Fitting a nanobody to a sugar phosphotransferase protein

The surface this nanobody covers is a stretch of loop and the helices beside it, where hydrophobic side chains lie among charged ones. It belongs to a protein, or possibly one domain, of the PEP-dependent sugar phosphotransferase system from Fastidiosibacteraceae. Nothing here is measured: every structure and outcome is a computed prediction.

Target: MNFLSSFISPQRVINKAALQSQKRVFEVLSQLLKDDDIDITSDTIYQKLFERERIGNTAIGKEVAVPHCRIEGLTMTRLAVLTLEEAIEYGEEDRKVSIIIAAIFPQNVNDVHIKFMAELVKFLKQEGVLEKIKDANSNEALYQLFLGNA

Starting nanobody: QVQLQESGGGLVQAGGSLRLSCAASGSLTDFNAMGWYRQAPGKEREFVAGINYEGRTNYADSVKGRFTISRDNAKNTVYLQMNSLKPEDTAVYYCAVSYDPGLLTREYPPEEYHYWGQGTQVTVSS

The two are predicted to dock like this:
Amino acid sequence: MNFLSSFISPQRVINKAALQSQKRVFEVLSQLLKDDDIDITSDTIYQKLFERERIGNTAIGKEVAVPHCRIEGLTMTRLAVLTLEEAIEYGEEDRKVSIIIAAIFPQNVNDVHIKFMAELVKFLKQEGVLEKIKDANSNEALYQLFLGNA
Amino acid sequence: QVQLQESGGGLVQAGGSLRLSCAASGSLTDFNAMGWYRQAPGKEREFVAGINYEGRTNYADSVKGRFTISRDNAKNTVYLQMNSLKPEDTAVYYCAVSYDPGLLTREYPPEEYHYWGQGTQVTVSS
Repeated sequence: MNFLSSFISPQRVINKAALQSQKRVFEVLSQLLKDDDIDITSDTIYQKLFERERIGNTAIGKEVAVPHCRIEGLTMTRLAVLTLEEAIEYGEEDRKVSIIIAAIFPQNVNDVHIKFMAELVKFLKQEGVLEKIKDANSNEALYQLFLGNA
Repeated sequence: QVQLQESGGGLVQAGGSLRLSCAASGSLTDFNAMGWYRQAPGKEREFVAGINYEGRTNYADSVKGRFTISRDNAKNTVYLQMNSLKPEDTAVYYCAVSYDPGLLTREYPPEEYHYWGQGTQVTVSS
């Protein structure tokens, strides 16, 4: 999976986190997506993720959600992957999520955004991929799935 | 690249019905949101109806109760059944799809719809 692998790093992958609410998930995602960047704060990422979520819930079925937003000043797309020990309520309407694949995008990159989302959908629809993601037993194993090495 | 082809437009008398179809060149199950927009002469494009991956729907107030959005994943087609048509419904109707799941509201920025059809004309005569 060469295109998606361009945006992920080992530090932005957490396997089977013990998080029990969407708010805590977004707090963790915001830290992961900030990474070690000094120009963008985790508070800004958190606020933008929730602003996008209010427009419409980012659950896509099969216990997967894809929270995302555009960040002013960001120069490269960043991907974070977070799986949960147990599925949580996600948004307002009986949506359960245990796999979270989050991204932040530069403000004006429409072609990259479309290609990212298209490639993510193709990846998740590959036979056995969702099962392998749920069955991963370490952060490294989960990271390797997104590199295409598992 | 996904291509969308609308069909089913035409001329119809007020009170009549039309069914619009939007055929996708790829699998509709790849998309998390699908919808119809319309644009009348001299007006901005406005939301008509949307349907998401779960089959949840939303409608503009002006069409609620008269129009029904649906989809057939086996045929890769989104439909808009339009009943009790009024002259005010005269417009070019566009279908759109997105990988982004939350696109059932008129507050959705146009750039978040990933692909658009070329449109089909609906004309309702009095």

Numbering is sequential along each chain, with no antibody scheme. At the start, the binder's CDR1 loop meets the target's Ile60, Val121 and Lys125. CDR2 lies along Ala59 to Gly61 and reaches Arg95, while CDR3 spans Arg52, His68 and the helix carrying Met117. Each round alters the best binder so far, called the reference.

1. What is the consequence of leucine in place of Pro101 and alanine in place of Gly102? Prediction: greatly reduced binding. In the reference, the CDR3 proline rests on the target's Thr58, Ile60 and Val66, and the glycine skims Arg52 and Ile55 to Asn57. The variant has no reliable pose. Proline restricts the backbone and glycine permits unusual bends, so the pair may set this loop's shape.

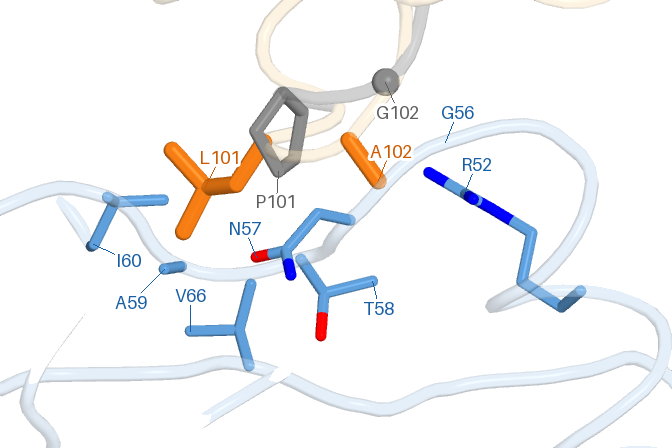
Leu101 and Ala102 overlaid on the earlier pose near Thr58, Ile60 and Val66, with old side chains gray, new ones orange and target residues blue. Throughout, dashed lines are the polar contacts of just the one model drawn; the text goes by what most predictions agree on, which may be fewer bonds.

2. Would a variant with glutamate in place of both Asp100 and Thr105 bind better or worse? Prediction: better. The binder's Glu100 keeps aspartate's salt bridge to the target's Arg52 and hydrogen bond to His68, and adds a hydrogen bond to His113. Position 105 goes from grazing Ile55 to having no stable contact. Elsewhere, the binder's Pro101 gains the target's His68, while its Glu112 loses Arg70 and its His114 loses His113. Glutamate's extra reach at 100 plausibly helps, though neither substitution is tested alone. Both enter the reference.

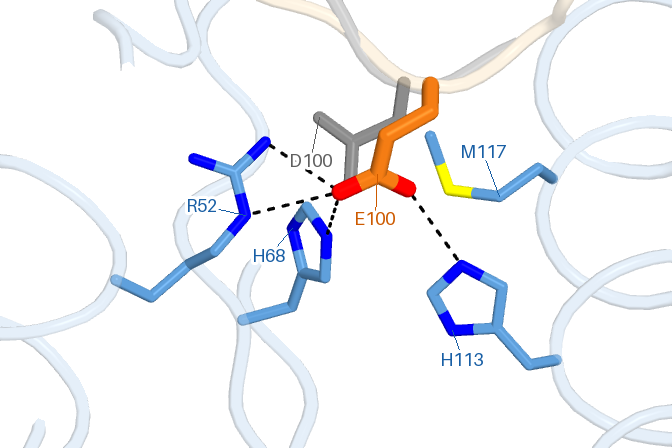
Glutamate in place of Asp100, with the target's Arg52, His68 and His113.

3. Is the binder improved by glycine in place of Tyr53 and asparagine in place of Glu100? Prediction: it appears not; binding worsens sharply. The CDR2 tyrosine lies along the target's Ala59, Ile60 and Gly61 and hydrogen-bonds to the Ala59 backbone, whereas glycine makes no lasting contact. Short, neutral Asn100 only brushes Arg52, His68, His113 and Met117. Losing either the ring or the salt bridge could explain the drop.

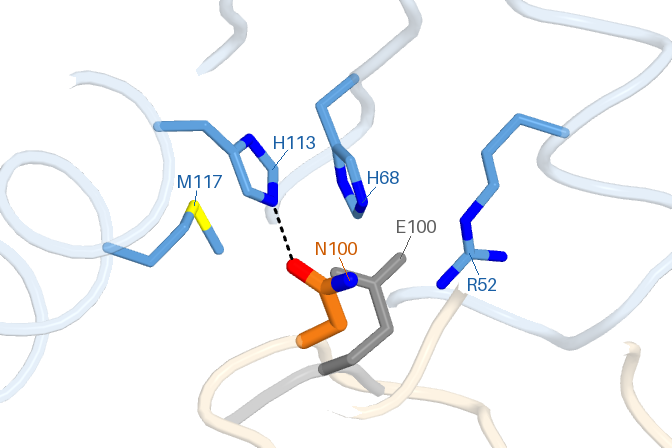
Asparagine in place of Glu100, with the target's Arg52, His68 and His113.

4. Is there any penalty from lysine in place of Asp30 and histidine in place of Tyr53? Prediction: yes, a large one. The CDR1 aspartate touches the target's Val121 and pairs with Lys125, which a lysine would be expected to repel. Histidine offers a smaller, more polar ring to Ala59 through Gly61. Both explanations are inferences, since the variant finds no convincing placement. The reference stays.

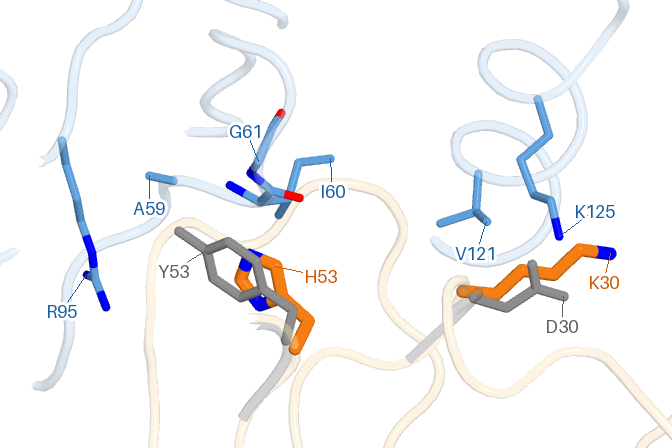
Lys30 and His53 overlaid on the earlier pose, near the target's Ile60, Val121 and Lys125.

5. What follows from aspartate in place of Ser27 and alanine in place of Asp30? Prediction: much weaker binding. Both original residues engage the target's Lys125, serine by a hydrogen bond and aspartate by a salt bridge. Asp27 forms no persistent contact, and Ala30 hardly reaches Val121 or Lys125. An acid elsewhere in CDR1 apparently cannot stand in for one that meets the lysine.

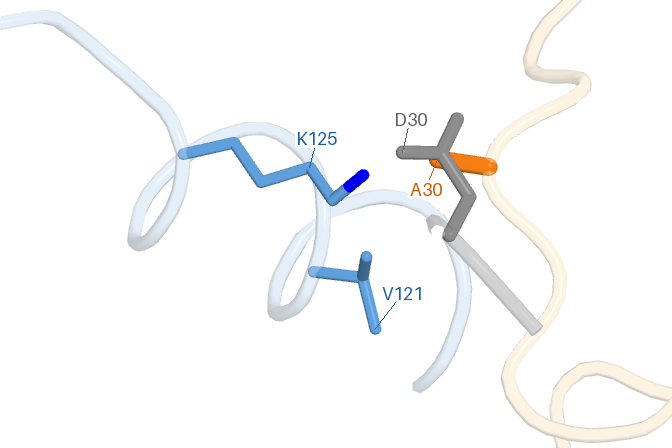
Alanine in place of Asp30, with the target's Val121 and Lys125.

6. Does binding rise or fall with histidine in place of Arg56 and phenylalanine in place of Tyr99? Prediction: it falls steeply. In the reference, the CDR2 arginine forms salt bridges with the target's Glu92 and Asp94, despite the like charge of nearby Arg95. Histidine merely grazes Arg95. In CDR3, phenylalanine sits on the target's Met117 and Ala118 just as tyrosine does. The lost salt bridges are the likelier cause, but the missing hydroxyl may also matter.

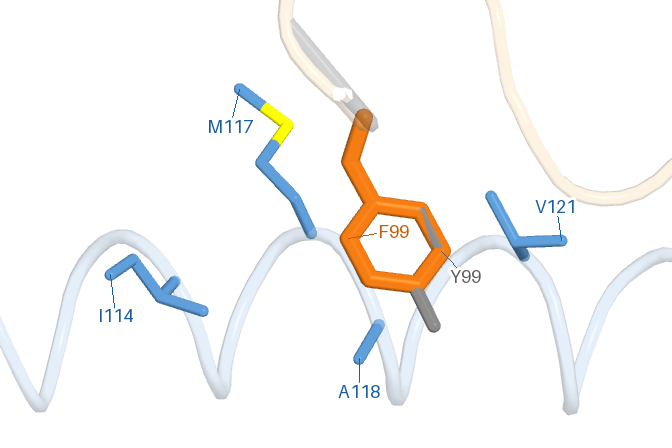
Phenylalanine in place of Tyr99, with the target's Met117 and Ala118.

7. Does phenylalanine in place of both Asn32 and Pro101 improve the binder? Prediction: it seems not; binding is far worse. Asn32 in CDR1 touches the target's Ile60. Pro101 nestles against Thr58, Ile60, Val66 and His68, with its backbone hydrogen-bonded to Arg52. No dependable pose emerges, perhaps because the bulky rings crowd the space around Ile60.

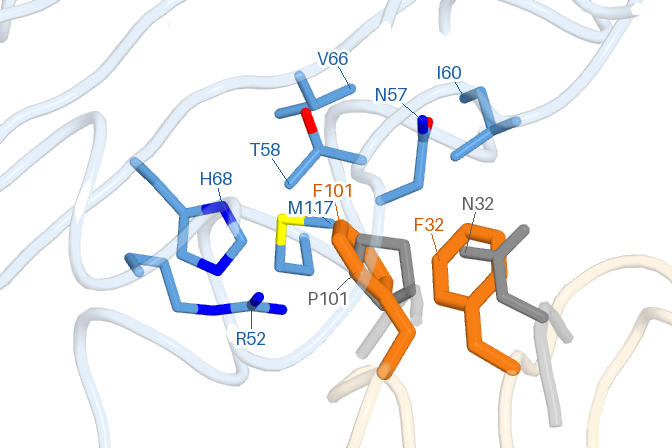
Phe32 and Phe101, with the target's Thr58, Ile60, Val66 and His68.

8. Is there a cost to proline in place of Tyr99 and serine in place of His114? Prediction: yes, a heavy one. These CDR3 residues cover one target helix, tyrosine on Met117 and Ala118 and histidine on Ile114. The variant cannot be placed with confidence. Smaller side chains probably leave that helix bare, and proline may also distort the loop.

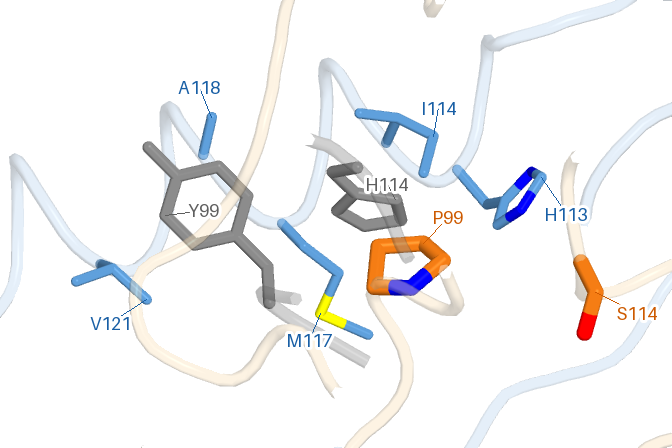
Pro99 and Ser114, with the target's Ile114, Met117 and Ala118.

9. What is the effect of glutamine in place of Arg56 and serine in place of Gly102? Prediction: severely reduced binding. Neutral glutamine cannot reproduce the salt bridges to the target's Glu92 and Asp94. The reference's Gly102 makes a backbone-to-backbone hydrogen bond with the target's Asn57, a close approach that may leave little room for a side chain. With the variant's pose uncertain, neither explanation can be checked.

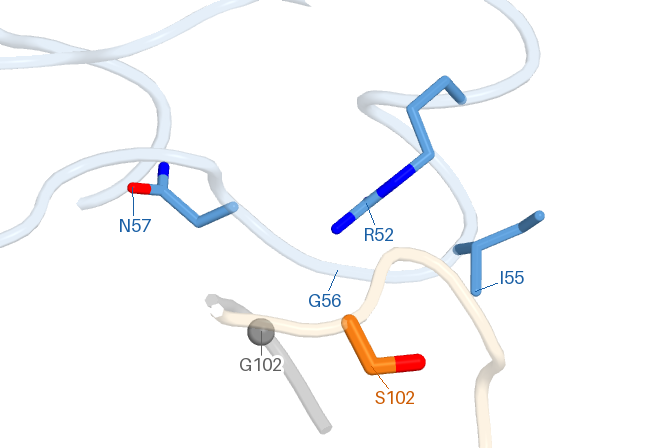
Serine in place of Gly102, overlaid on the earlier pose near the target's Gly56 and Asn57.

10. If I order a variant with phenylalanine in place of Asp30 and glycine in place of Tyr99, should I expect better or worse binding? Prediction: much worse. Phenylalanine could in principle cover the target's Val121, but it has no charge for Lys125. Glycine removes the ring lying on Met117 and Ala118. Both changes give up a hold on the same helix, which may be why no clear pose results.

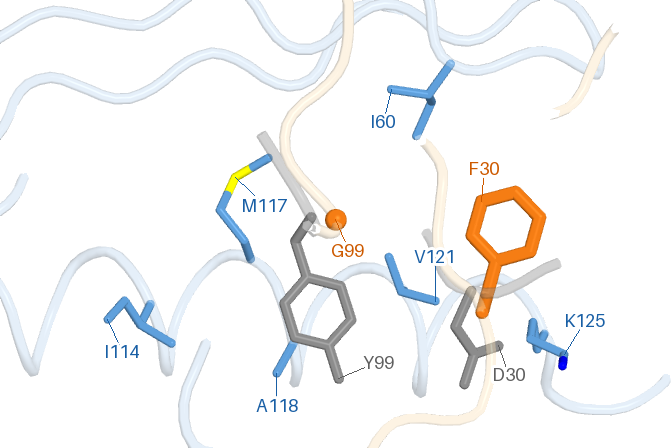
Phe30 and Gly99 overlaid on the earlier pose, near the target's Met117, Ala118, Val121 and Lys125.

11. Is the design helped by lysine in place of Glu54 and serine in place of Pro101? Prediction: it appears not; binding worsens. The pose shifts, and position 54 in CDR2 trades a salt bridge with the target's Arg95 for one with Glu93. Serine hydrogen-bonds to Asn57 and the Ala59 backbone, but lacks proline's snug fit against Thr58, Ile60, Val66 and His68. The binder's Thr29 also loses the target's Lys125, and its Asp30 loses Val121. The new polar contacts seemingly fail to repay these losses.

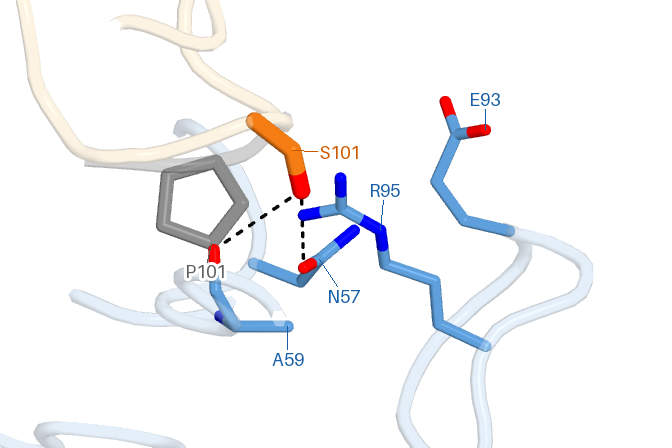
Serine in place of Pro101 near the target's Asn57 and Ala59, with the old binder overlaid on the new pose.

12. Is any penalty attached to tryptophan in place of Arg56 and glutamine in place of Gly102? Prediction: yes, a severe one. Tryptophan brings bulk but no charge to the target's Glu92 and Asp94, and glutamine adds a long side chain where the backbone meets Asn57. No trustworthy pose appears. This echoes round 9, again without separating the two positions.

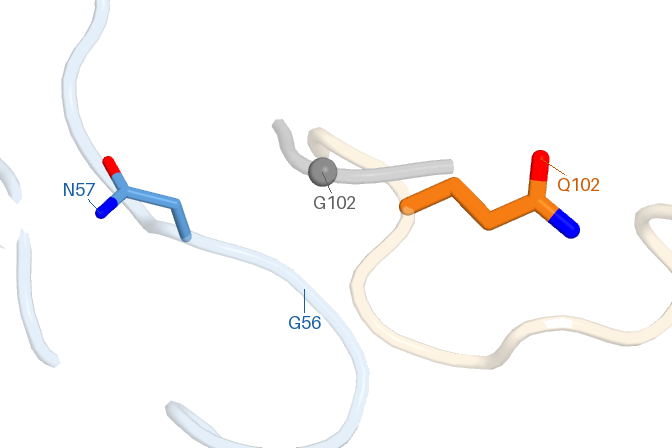
Glutamine in place of Gly102, overlaid on the earlier pose near the target's Gly56 and Asn57.

13. What comes of methionine in place of Tyr99 and valine in place of Glu100? Prediction: greatly weakened binding. Methionine replaces a flat ring on the target's Met117 and Ala118 with a flexible chain. Valine can make neither the salt bridge to Arg52 nor the hydrogen bonds to His68 and His113. The variant's placement is unresolved, but a greasy side chain looks ill suited to that polar cluster.

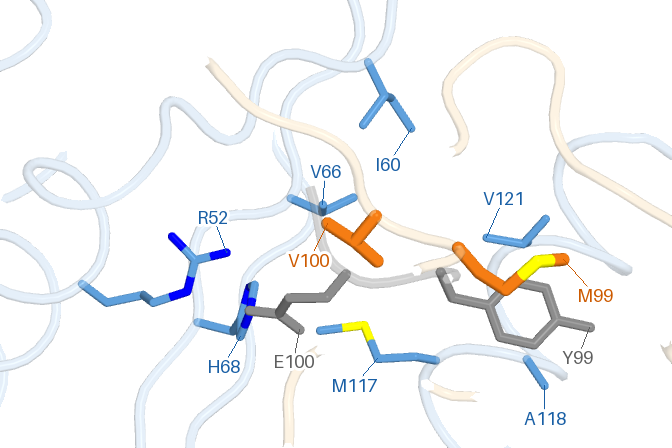
Met99 and Val100, with the target's Arg52, His68, Met117 and Ala118.

14. Is binding better or worse with leucine in place of Thr29 and glutamine in place of Glu54? Prediction: worse. Threonine hydrogen-bonds to the target's Lys125 and glutamate pairs with Arg95, while neither replacement keeps a consistent contact. Glutamine is close to glutamate in shape, so charge may matter at 54, though the lost threonine hydroxyl could equally account for the result.

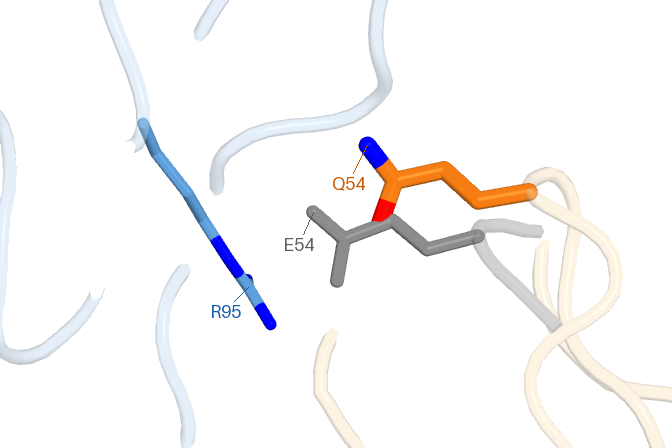
Glutamine in place of Glu54, with the target's Arg95.

15. Is the binder improved by leucine in place of Asn32 and tryptophan in place of Tyr53? Prediction: it appears so. Leucine keeps the target's Ile60 and adds Val121. Tryptophan gives up tyrosine's hydrogen bond to Ala59 and lies against Ile60, Lys62 and Val121. Around them, the binder's Asp30 moves from Val121 to Lys122 and its Glu54 settles on Ile60 and Gly61, while its Tyr99 leaves Met117 and its Pro101 leaves Ile60. Fuller burial of the hydrophobic Ile60 and Val121 probably explains the gain, which belongs to the pair. Both substitutions are kept.

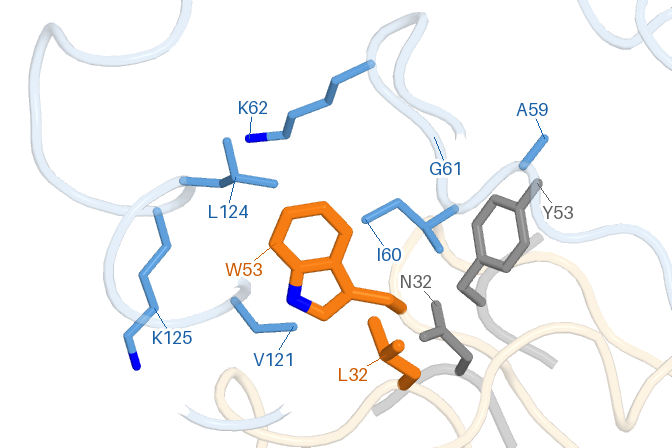
Leu32 and Trp53, with the target's Ile60, Lys62 and Val121.

The best design overall comes from round 15 and carries Leu32, Trp53, Glu100 and Glu105. It is predicted to bind far better than the start, with moderate confidence in the modelled interface.

Final nanobody: QVQLQESGGGLVQAGGSLRLSCAASGSLTDFLAMGWYRQAPGKEREFVAGINWEGRTNYADSVKGRFTISRDNAKNTVYLQMNSLKPEDTAVYYCAVSYEPGLLEREYPPEEYHYWGQGTQVTVSS

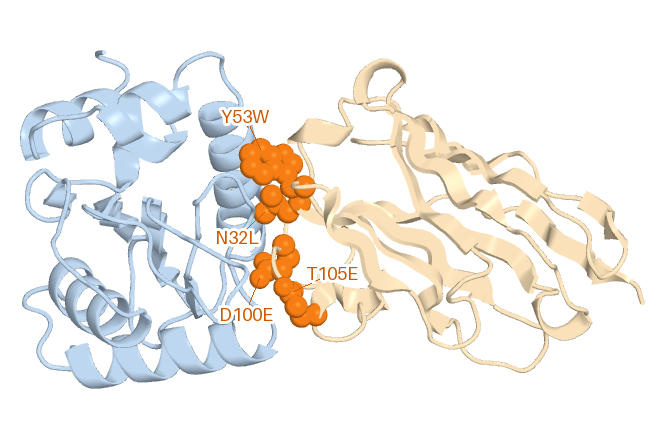
The final complex, with the target pale blue, the binder pale orange and side chains that differ from the start as orange spheres.

So what does this target want? Substitutions always come in pairs here, so each preference is an inference. The predictions favor hydrophobic cover for the target's Ile60 and Val121, from leucine at binder position 32 and a large aromatic at 53. They favor glutamate at 100, reaching the target's Arg52, His68 and His113, followed by Pro101 and Gly102 to fit closely against the target's loop. Tyrosine at 99 and histidine at 114 cover the helix around the target's Ile114 and Ala118.

At the edges, the predictions favor Asp30 and Thr29 as partners for the target's Lys125. Glu54 and Arg56 also fare better than their tested replacements, although their salt bridges are absent from the final model, where the binder's Glu105 pairs with the target's Arg95. The changes to avoid are removing the acid at 30 or 100, shrinking the ring at 53, putting phenylalanine at 32, and replacing Tyr99, Pro101 or Gly102.